# Side-chain changes in a minibinder against a PadR regulator

The target was a PadR N-terminal domain-containing transcription regulator from an unclassified Candidatus Bathyarchaeota archaeon. The site spanned several helices and adjoining loops, mixing hydrophobic, polar and basic side chains.

Target sequence: MSTESPSTMFRANLFRRIKGISPIQFLILLQLNEEPKYGYEILKTLREQFRGIWEPKTGTIYPALRRLEERGFVATEHRGDKDFYSLTDKGSLLLRGLLERLEQDICFADKYYSFVFRSLPASLKARLFIKWIERKVADRIPWPPLLHVLLDKVEDKDLKLRLLKVIRRILQDRLNFIEEEIRKIES

Starting minibinder, 92 residues: SEEEEDERLINKLVLRGFFLSGELYETEDPKERKEIKEKIRETAKELAKVLRKEGMDRLAEFAENLGEKTVKDEIPDEEVIDSWIYIAAQVS

In silico complex, binder last:
């Protein structure tokens, strides 16, 4: 635990660190990173992904696409009476930088970040998860979290011992599972 | 449990408010902007109700004030976004 609430500080600064890329623009970049799309496909996909939470409108998507195009992040190809959008090299580089910043912040993540995380591409989710675990190890955060705080509050020595023995058993079982999974891959 | 259900509702409403605030930032048409602002206020009111039920009265008041300020155009779009990020940080 730091002197300030580092989770609050990092989370409160998340969007400002994106340097003027709006929440809507970020979602569009993620969509186009998967494949080029027509505007109506972007809208349809977002409505499906956020069903029950939020339903974007046409008047939201197209101004965001125009702003991304004006900044050189999205290219537009006219196909008949519809526009077909794709990510430029500059847009791909921007998105990589944004995802790297999100990865850094997710090491302090909670339930809020898990909602955003679910909409990310699978390969990015895996990379973020690895970084998240590595930071917990590097920060030497006890598992279960805050174990030392709990132990300090329990005055009954027999209860402390029982708690520690249960935790030891769980950790050993998890270690055995992980070693088995590693062995499967290395063999 | 009822507490787990309230937590899920809080998370849903916070996410909705966040993306609505992003939608407001991108939307140029005044009629559509007005509709989005009203949805932000409605979301903030619903969030405040469940936040109070869970004992977070100060945050509930902040959310209600944010919704009213948004409809009254008392704060810039970027500050509306930042305010929803603040709410998200507080409920996490």
């Amino acid at each position: 635990m730091s002197t300030e609430s580092p989770s609050t500080m990092f989370r409160a600064n998340l969007f400002r660190r994106i340097k003027g890329i709006s929440p809507i623009q970020f979602l569009i970049l993620l969509q186009l990173n998967e494949e080029p799309k027509y505007g109506y496909e972007i809208l349809k996909t977002l409505r499906e992904q956020f069903r029950g939470i939020w339903e974007p409108k046409t008047g939201t998507i197209y101004p965001a696409l125009r702003r991304l195009e004006e900044r050189g992040f999205v290219a537009t190809e006219h196909r008949g009476d519809k526009d077909f959008y794709s990510l430029t090299d500059k847009g791909s580089l921007l998105l990589r930088g944004l995802l790297e910043r999100l990865e850094q912040d997710i090491c302090f993540a909670d339930k809020y970040y898990s909602f955003v995380f679910r909409s990310l591409p699978a390969s990015l989710k895996a990379r973020l998860f690895i970084k998240w675990i590595e930071r917990k190890v590097a920060d030497r955060i006890p598992w279960p979290p805050l174990l030392h705080v709990l132990l300090d509050k329990v005055e009954d020595k027999d209860l402390k011992l029982r708690l520690l023995k249960v935790i030891r058993r769980i950790l050993q079982d998890r270690l055995n599972f992980i070693e088995e999974e590693i062995r499967k891959i290395e063999s | 449990s009822e507490e787990e259900e309230d937590e899920r509702l809080i998370n849903k409403l916070v996410l909705r408010g966040f993306f609505l605030s992003g939608e407001l930032y991108e939307t140029e048409d005044p009629k559509e902007r007005k509709e989005i602002k009203e949805k932000i206020r409605e979301t903030a009111k619903e969030l405040a109700k469940v936040l109070r039920k869970e004992g977070m009265d100060r945050l509930a008041e902040f959310a209600e004030n944010l919704g009213e300020k948004t409809v009254k155009d008392e704060i810039p779009d970027e500050e509306v976004i930042d305010s929803w990020i603040y709410i998200a940080a507080q409920v996490s």

The binder's first helix lay across target Pro23, Phe50, Ile53, Trp54 and Thr60, and the following loop reached target Arg66 and Arg67. All structures and effects on binding described here were computed, not measured. Each variant was built on, and compared with, the best design so far, called the reference.

## The C-terminal part of helix 1

The predicted binding outlook for G22D was strongly negative. Binder Gly22 had only grazed target Pro23 and Ile24. Aspartate pressed against both and hydrogen-bonded to the Ile24 backbone, but the binder shifted, and its Glu26 lost a hydrogen bond to target Gln25. There was probably too little room for the side chain.

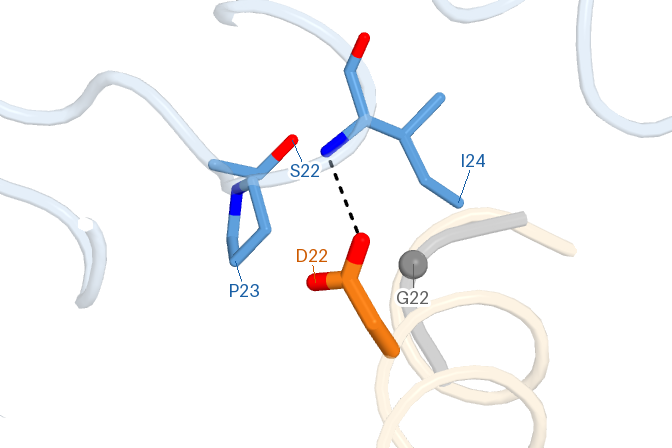
G22D beside target Ser22, Pro23 and Ile24, with the old side chain gray, the new one orange and target residues blue. Throughout, dashed lines are the polar contacts of just the one model drawn; the text goes by what most predictions agree on, which may be fewer bonds.

The E23W variant was modelled as a far worse binder than the reference. Binder Glu23 had hydrogen-bonded to target Trp54, Thr60 and the backbone of Lys57. With tryptophan, no reliable placement emerged, plausibly because a bulky indole cannot replace a carboxylate that accepts hydrogen bonds from several directions.

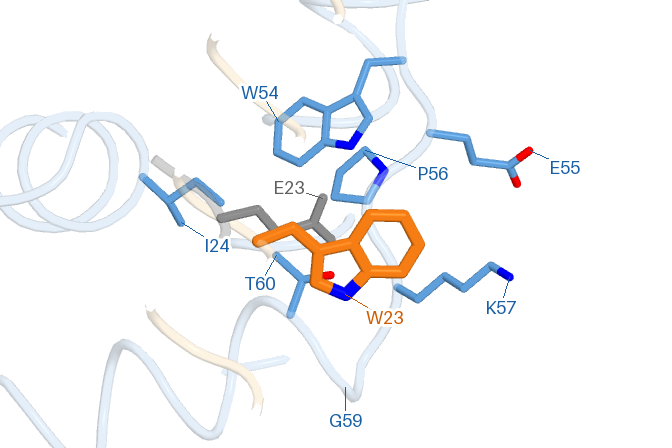
E23W among target Trp54, Pro56, Lys57 and Thr60.

## The flanks of the interface

With K12N/K39Y, the prediction was looser binding. Binder Asn12 rested on target Ile53, which lysine had only brushed. In helix 2, Tyr39 removed a positive charge near target Lys57 but hardly reached that residue. These contacts did not explain the loss, and the starting design remained the reference.

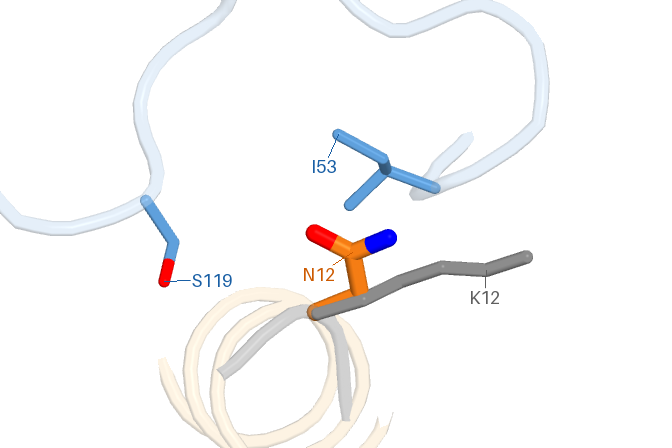
K12N near target Ile53 and Ser119, with the old binder superimposed on the new pose.

The expected effect of A89K on affinity was beneficial, and it became the reference. Binder Ala89, in helix 4, had made no lasting contact, whereas lysine lay against target Lys111 and near Arg11. Its longer aliphatic stem may have supplied enough packing to outweigh the repulsion between like charges.

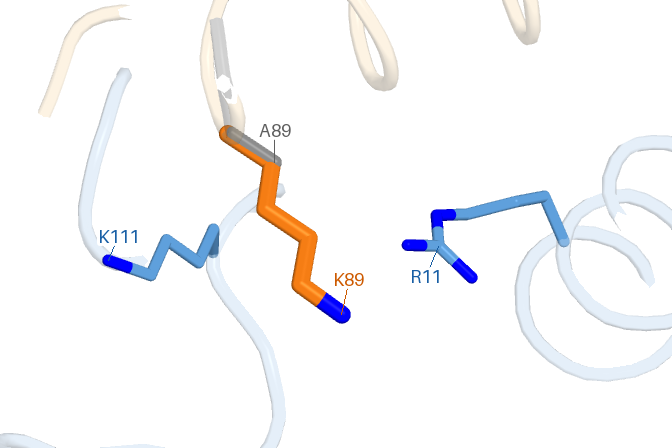
A89K with target Arg11 and Lys111, the old binder overlaid on the new pose.

## The target-facing side of helix 1

Taken as a pair, F18Y/F19L appeared to favor binding in the model, and both changes were carried forward. Binder Phe18 had touched target Pro23, Tyr112, Phe115 and Val116, while Tyr18 lay on Phe15 and Pro23. Binder Leu19 kept target Phe50 and Trp54 but gave up Leu27 and Val116. The binder shifted, bringing its Glu23 against target Trp54. Better seating may explain the gain, but neither change could be credited alone.

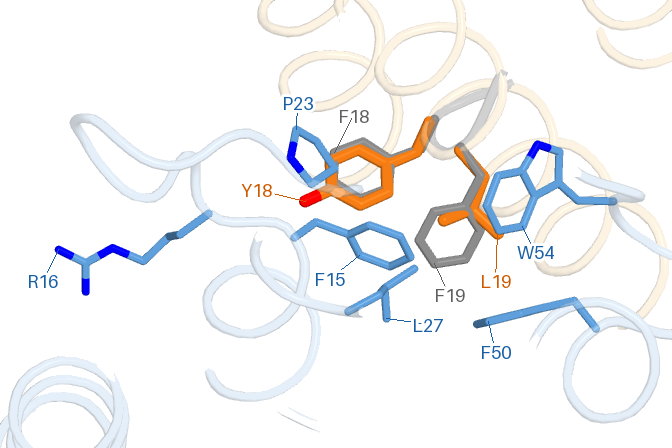
F18Y/F19L with target Phe15, Pro23, Phe50 and Trp54, the old binder overlaid on the new pose.

The binder with Y18W roughly matched the reference in predicted binding, so tyrosine stayed. The indole kept target Pro23 and exchanged Phe15 for Phe108, suggesting that either aromatic ring could cover the proline.

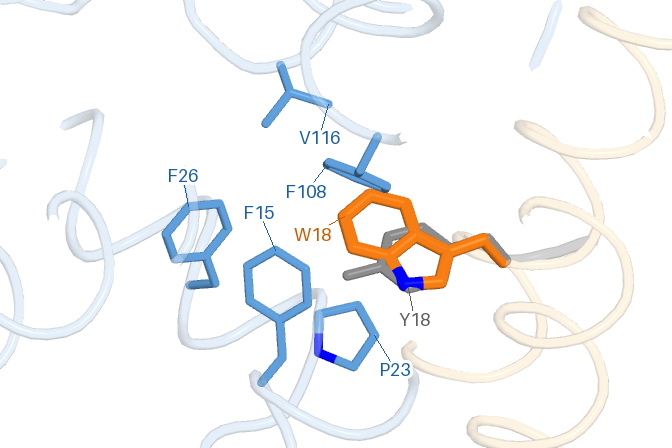
Y18W near target Phe15, Pro23 and Phe108, the old binder overlaid on the new pose.

For K12I, the computed outlook was about neutral, and the change was not kept. Binder Lys12 had leaned on target Ile53 and hydrogen-bonded to the Gly52 backbone, whereas isoleucine merely skimmed Ile53. That peripheral bond was probably worth little in competition with water.

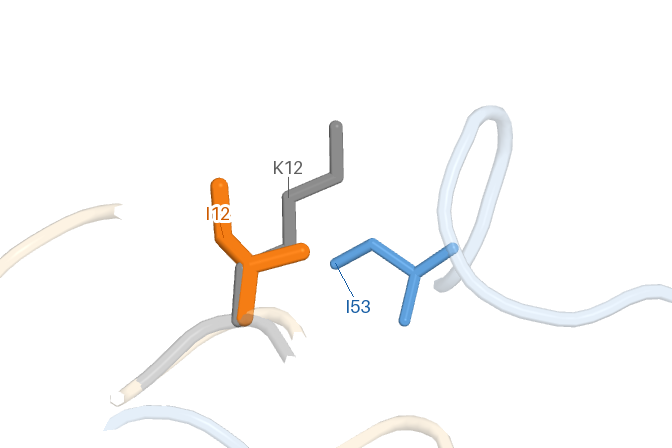
K12I beside target Ile53, the old binder overlaid on the new pose.

The E23K variant was predicted to bind far worse than the reference. Binder Glu23 had hydrogen-bonded to target Trp54 and Thr60, and with lysine the binder could not be placed with confidence. An ammonium group cannot accept those bonds, and it would also bring positive charge toward target Lys57.

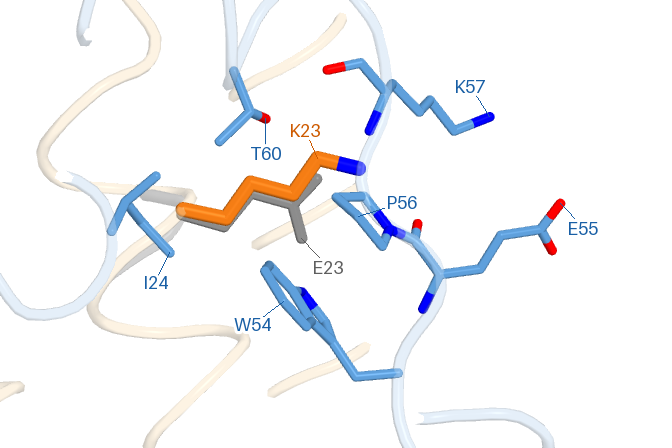
E23K superimposed on the earlier design's pose, near target Trp54, Lys57 and Thr60.

Introducing G22S/E23I gave much looser predicted binding, with no dependable pose. Serine added bulk where binder Gly22 had skirted target Pro23 and Ile24, and isoleucine removed the carboxylate that engaged target Trp54 and Thr60. Either could have been responsible.

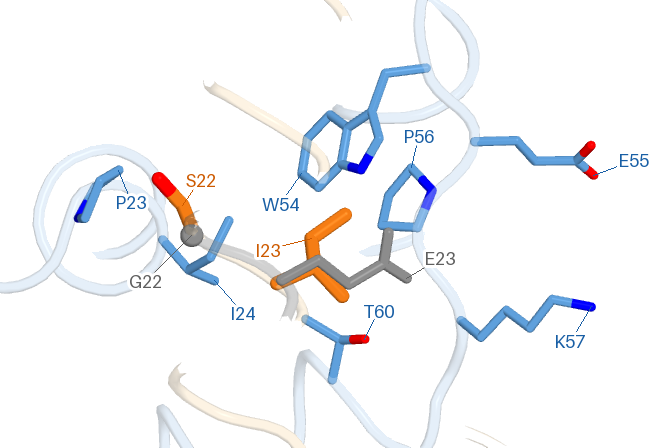
G22S/E23I superimposed on the earlier design's pose, near target Pro23, Ile24, Trp54 and Thr60.

## Along the target from Gly52 to Thr60

The computed effect of T27N on affinity was favorable, making this the new reference. Binder Thr27, in the loop after helix 1, had hydrogen-bonded to target Thr60. Asparagine kept that bond, added another to the Gly59 backbone and nestled against both residues. Nearby, binder Glu23 regained its bond to the target Lys57 backbone, and binder Glu28 and Glu32 met target Pro63 and Lys57, respectively. The amide's extra reach probably helped this region fit together.

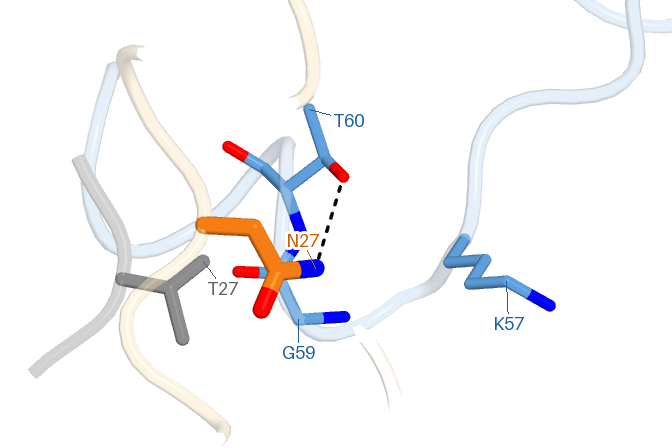
T27N with target Lys57, Gly59 and Thr60.

On its own, R16I appeared binding-neutral in the model, and arginine was retained. Isoleucine preserved the contact with target Ile53 but lost arginine's hydrogen bonds to the Gly52 and Ile53 backbone. Binder Asn27 also lost its bond to target Gly59. None of these bonds seemed essential.

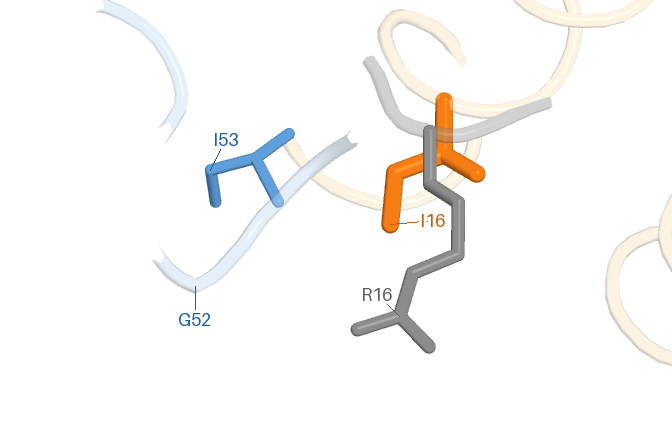
R16I beside target Gly52 and Ile53.

The binder with N27K was predicted to fall far short of the reference. Lysine still lay against target Gly59 and Thr60 but hydrogen-bonded to neither. The binder moved, and its Glu23 lost packing against target Trp54 and the bond to the Lys57 backbone. A long cation probably suited this basic neighborhood poorly.

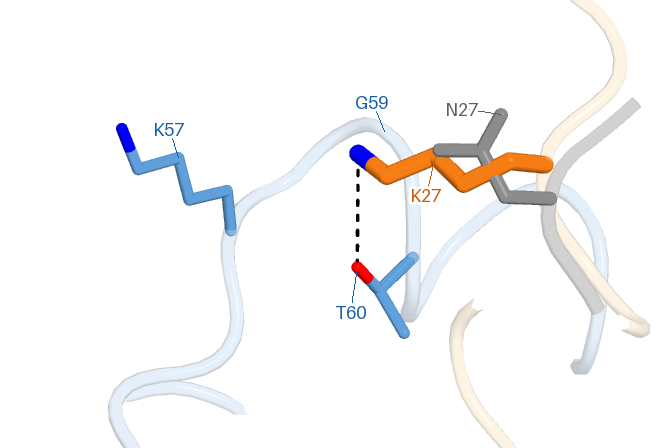
N27K with target Lys57, Gly59 and Thr60.

## Around target Trp54 and Lys57

The modelled binding outlook for L19F/E23D was negative. Binder Phe19 added target Pro23 and Leu27 to leucine's contacts. Binder Asp23 still hydrogen-bonded to target Trp54 and Thr60 but no longer reached Pro56 or the Lys57 backbone. The shorter acid was a plausible cause, although the returning phenylalanine could have contributed.

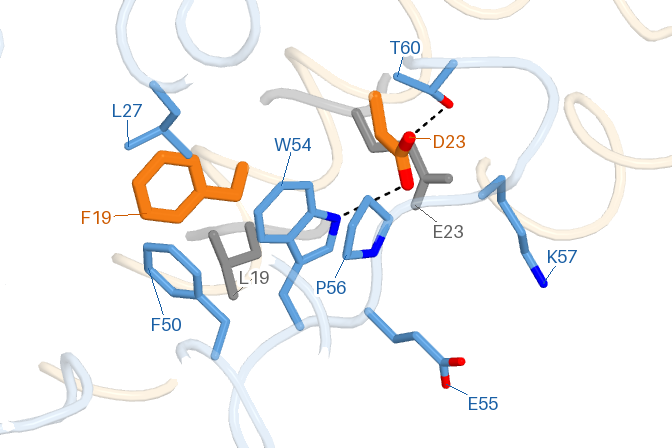
L19F/E23D among target Leu27, Phe50, Trp54, Lys57 and Thr60.

The L19R variant was computed to be a far poorer binder than the reference. Binder Leu19 had sat against target Phe50 and Trp54, and arginine left no convincing bound arrangement. Burying a charge in this hydrophobic patch was probably too costly.

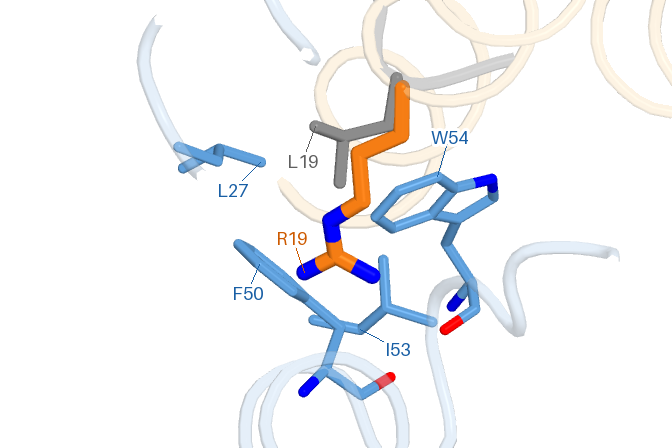
L19R superimposed on the earlier design's pose, near target Leu27, Phe50, Ile53 and Trp54.

With N27S/E32Y, predicted binding held about steady, and the reference was unchanged. Binder Ser27 lost asparagine's hydrogen bonds and scarcely reached target Gly59. In helix 2, Tyr32 traded glutamate's bond to the target Gly59 backbone for one to Thr60, and lay across Lys57, Gly59 and Thr60. The tyrosine may have compensated for the serine, but neither was tested alone.

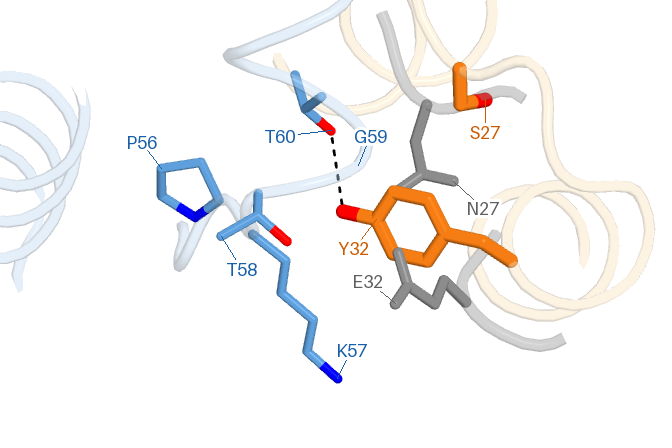
N27S/E32Y along target Lys57, Gly59 and Thr60.

The expected effect of E23W on affinity, now in the current reference, was again severely detrimental. This time tryptophan was placed against target Lys57 and Thr60 and hydrogen-bonded to the latter, but glutamate's bonds to Trp54 and the Lys57 backbone were gone. The binder shifted and its Asn27 lost contacts with target Gly59 and Thr60, as though the ring had pushed the loop away.

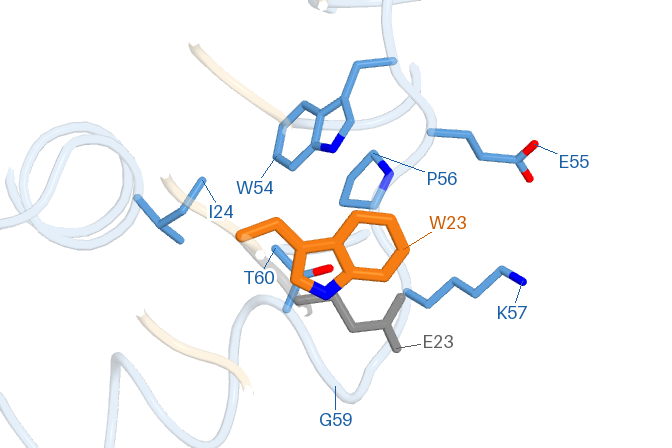
E23W with target Trp54, Lys57, Gly59 and Thr60.

## The interface as a whole

The best design carried F18Y/F19L/T27N/A89K. Its interface was modelled with confidence, and it was predicted to bind far better than the start.

Final sequence: SEEEEDERLINKLVLRGYLLSGELYENEDPKERKEIKEKIRETAKELAKVLRKEGMDRLAEFAENLGEKTVKDEIPDEEVIDSWIYIAKQVS

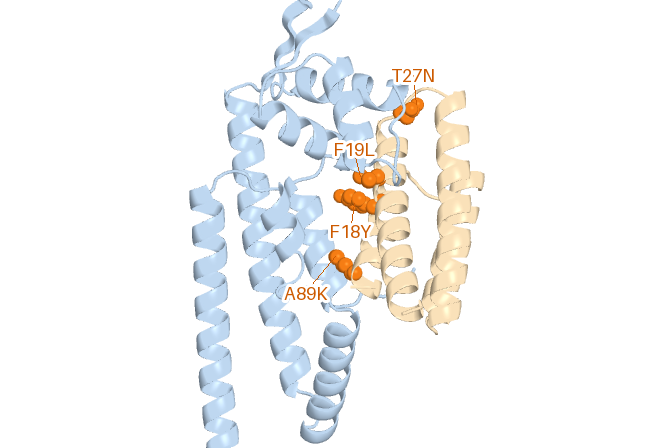
The final complex, with the target pale blue, the binder pale orange and side chains that differ from the start as orange spheres.

The predictions favored a polar center built on binder Glu23, whose carboxylate reached target Trp54, Thr60 and the Lys57 backbone. Beside it, they favored glycine at binder position 22 and a compact hydrogen-bonding residue, preferably asparagine, at 27. Binder Glu26 and Glu28 formed salt bridges with the target's Arg66–Arg67 pair, though neither was varied.

For the hydrophobic part, the favored combination was leucine at binder position 19, against target Phe50 and Trp54, with tyrosine or tryptophan at 18, over target Pro23. Lysine was preferred to alanine at binder position 89, while 12 and 16 tolerated isoleucine. The predictions argued against aspartate at binder position 22, against a positive charge at 19, 23 or 27, and against every tested variant that replaced Glu23.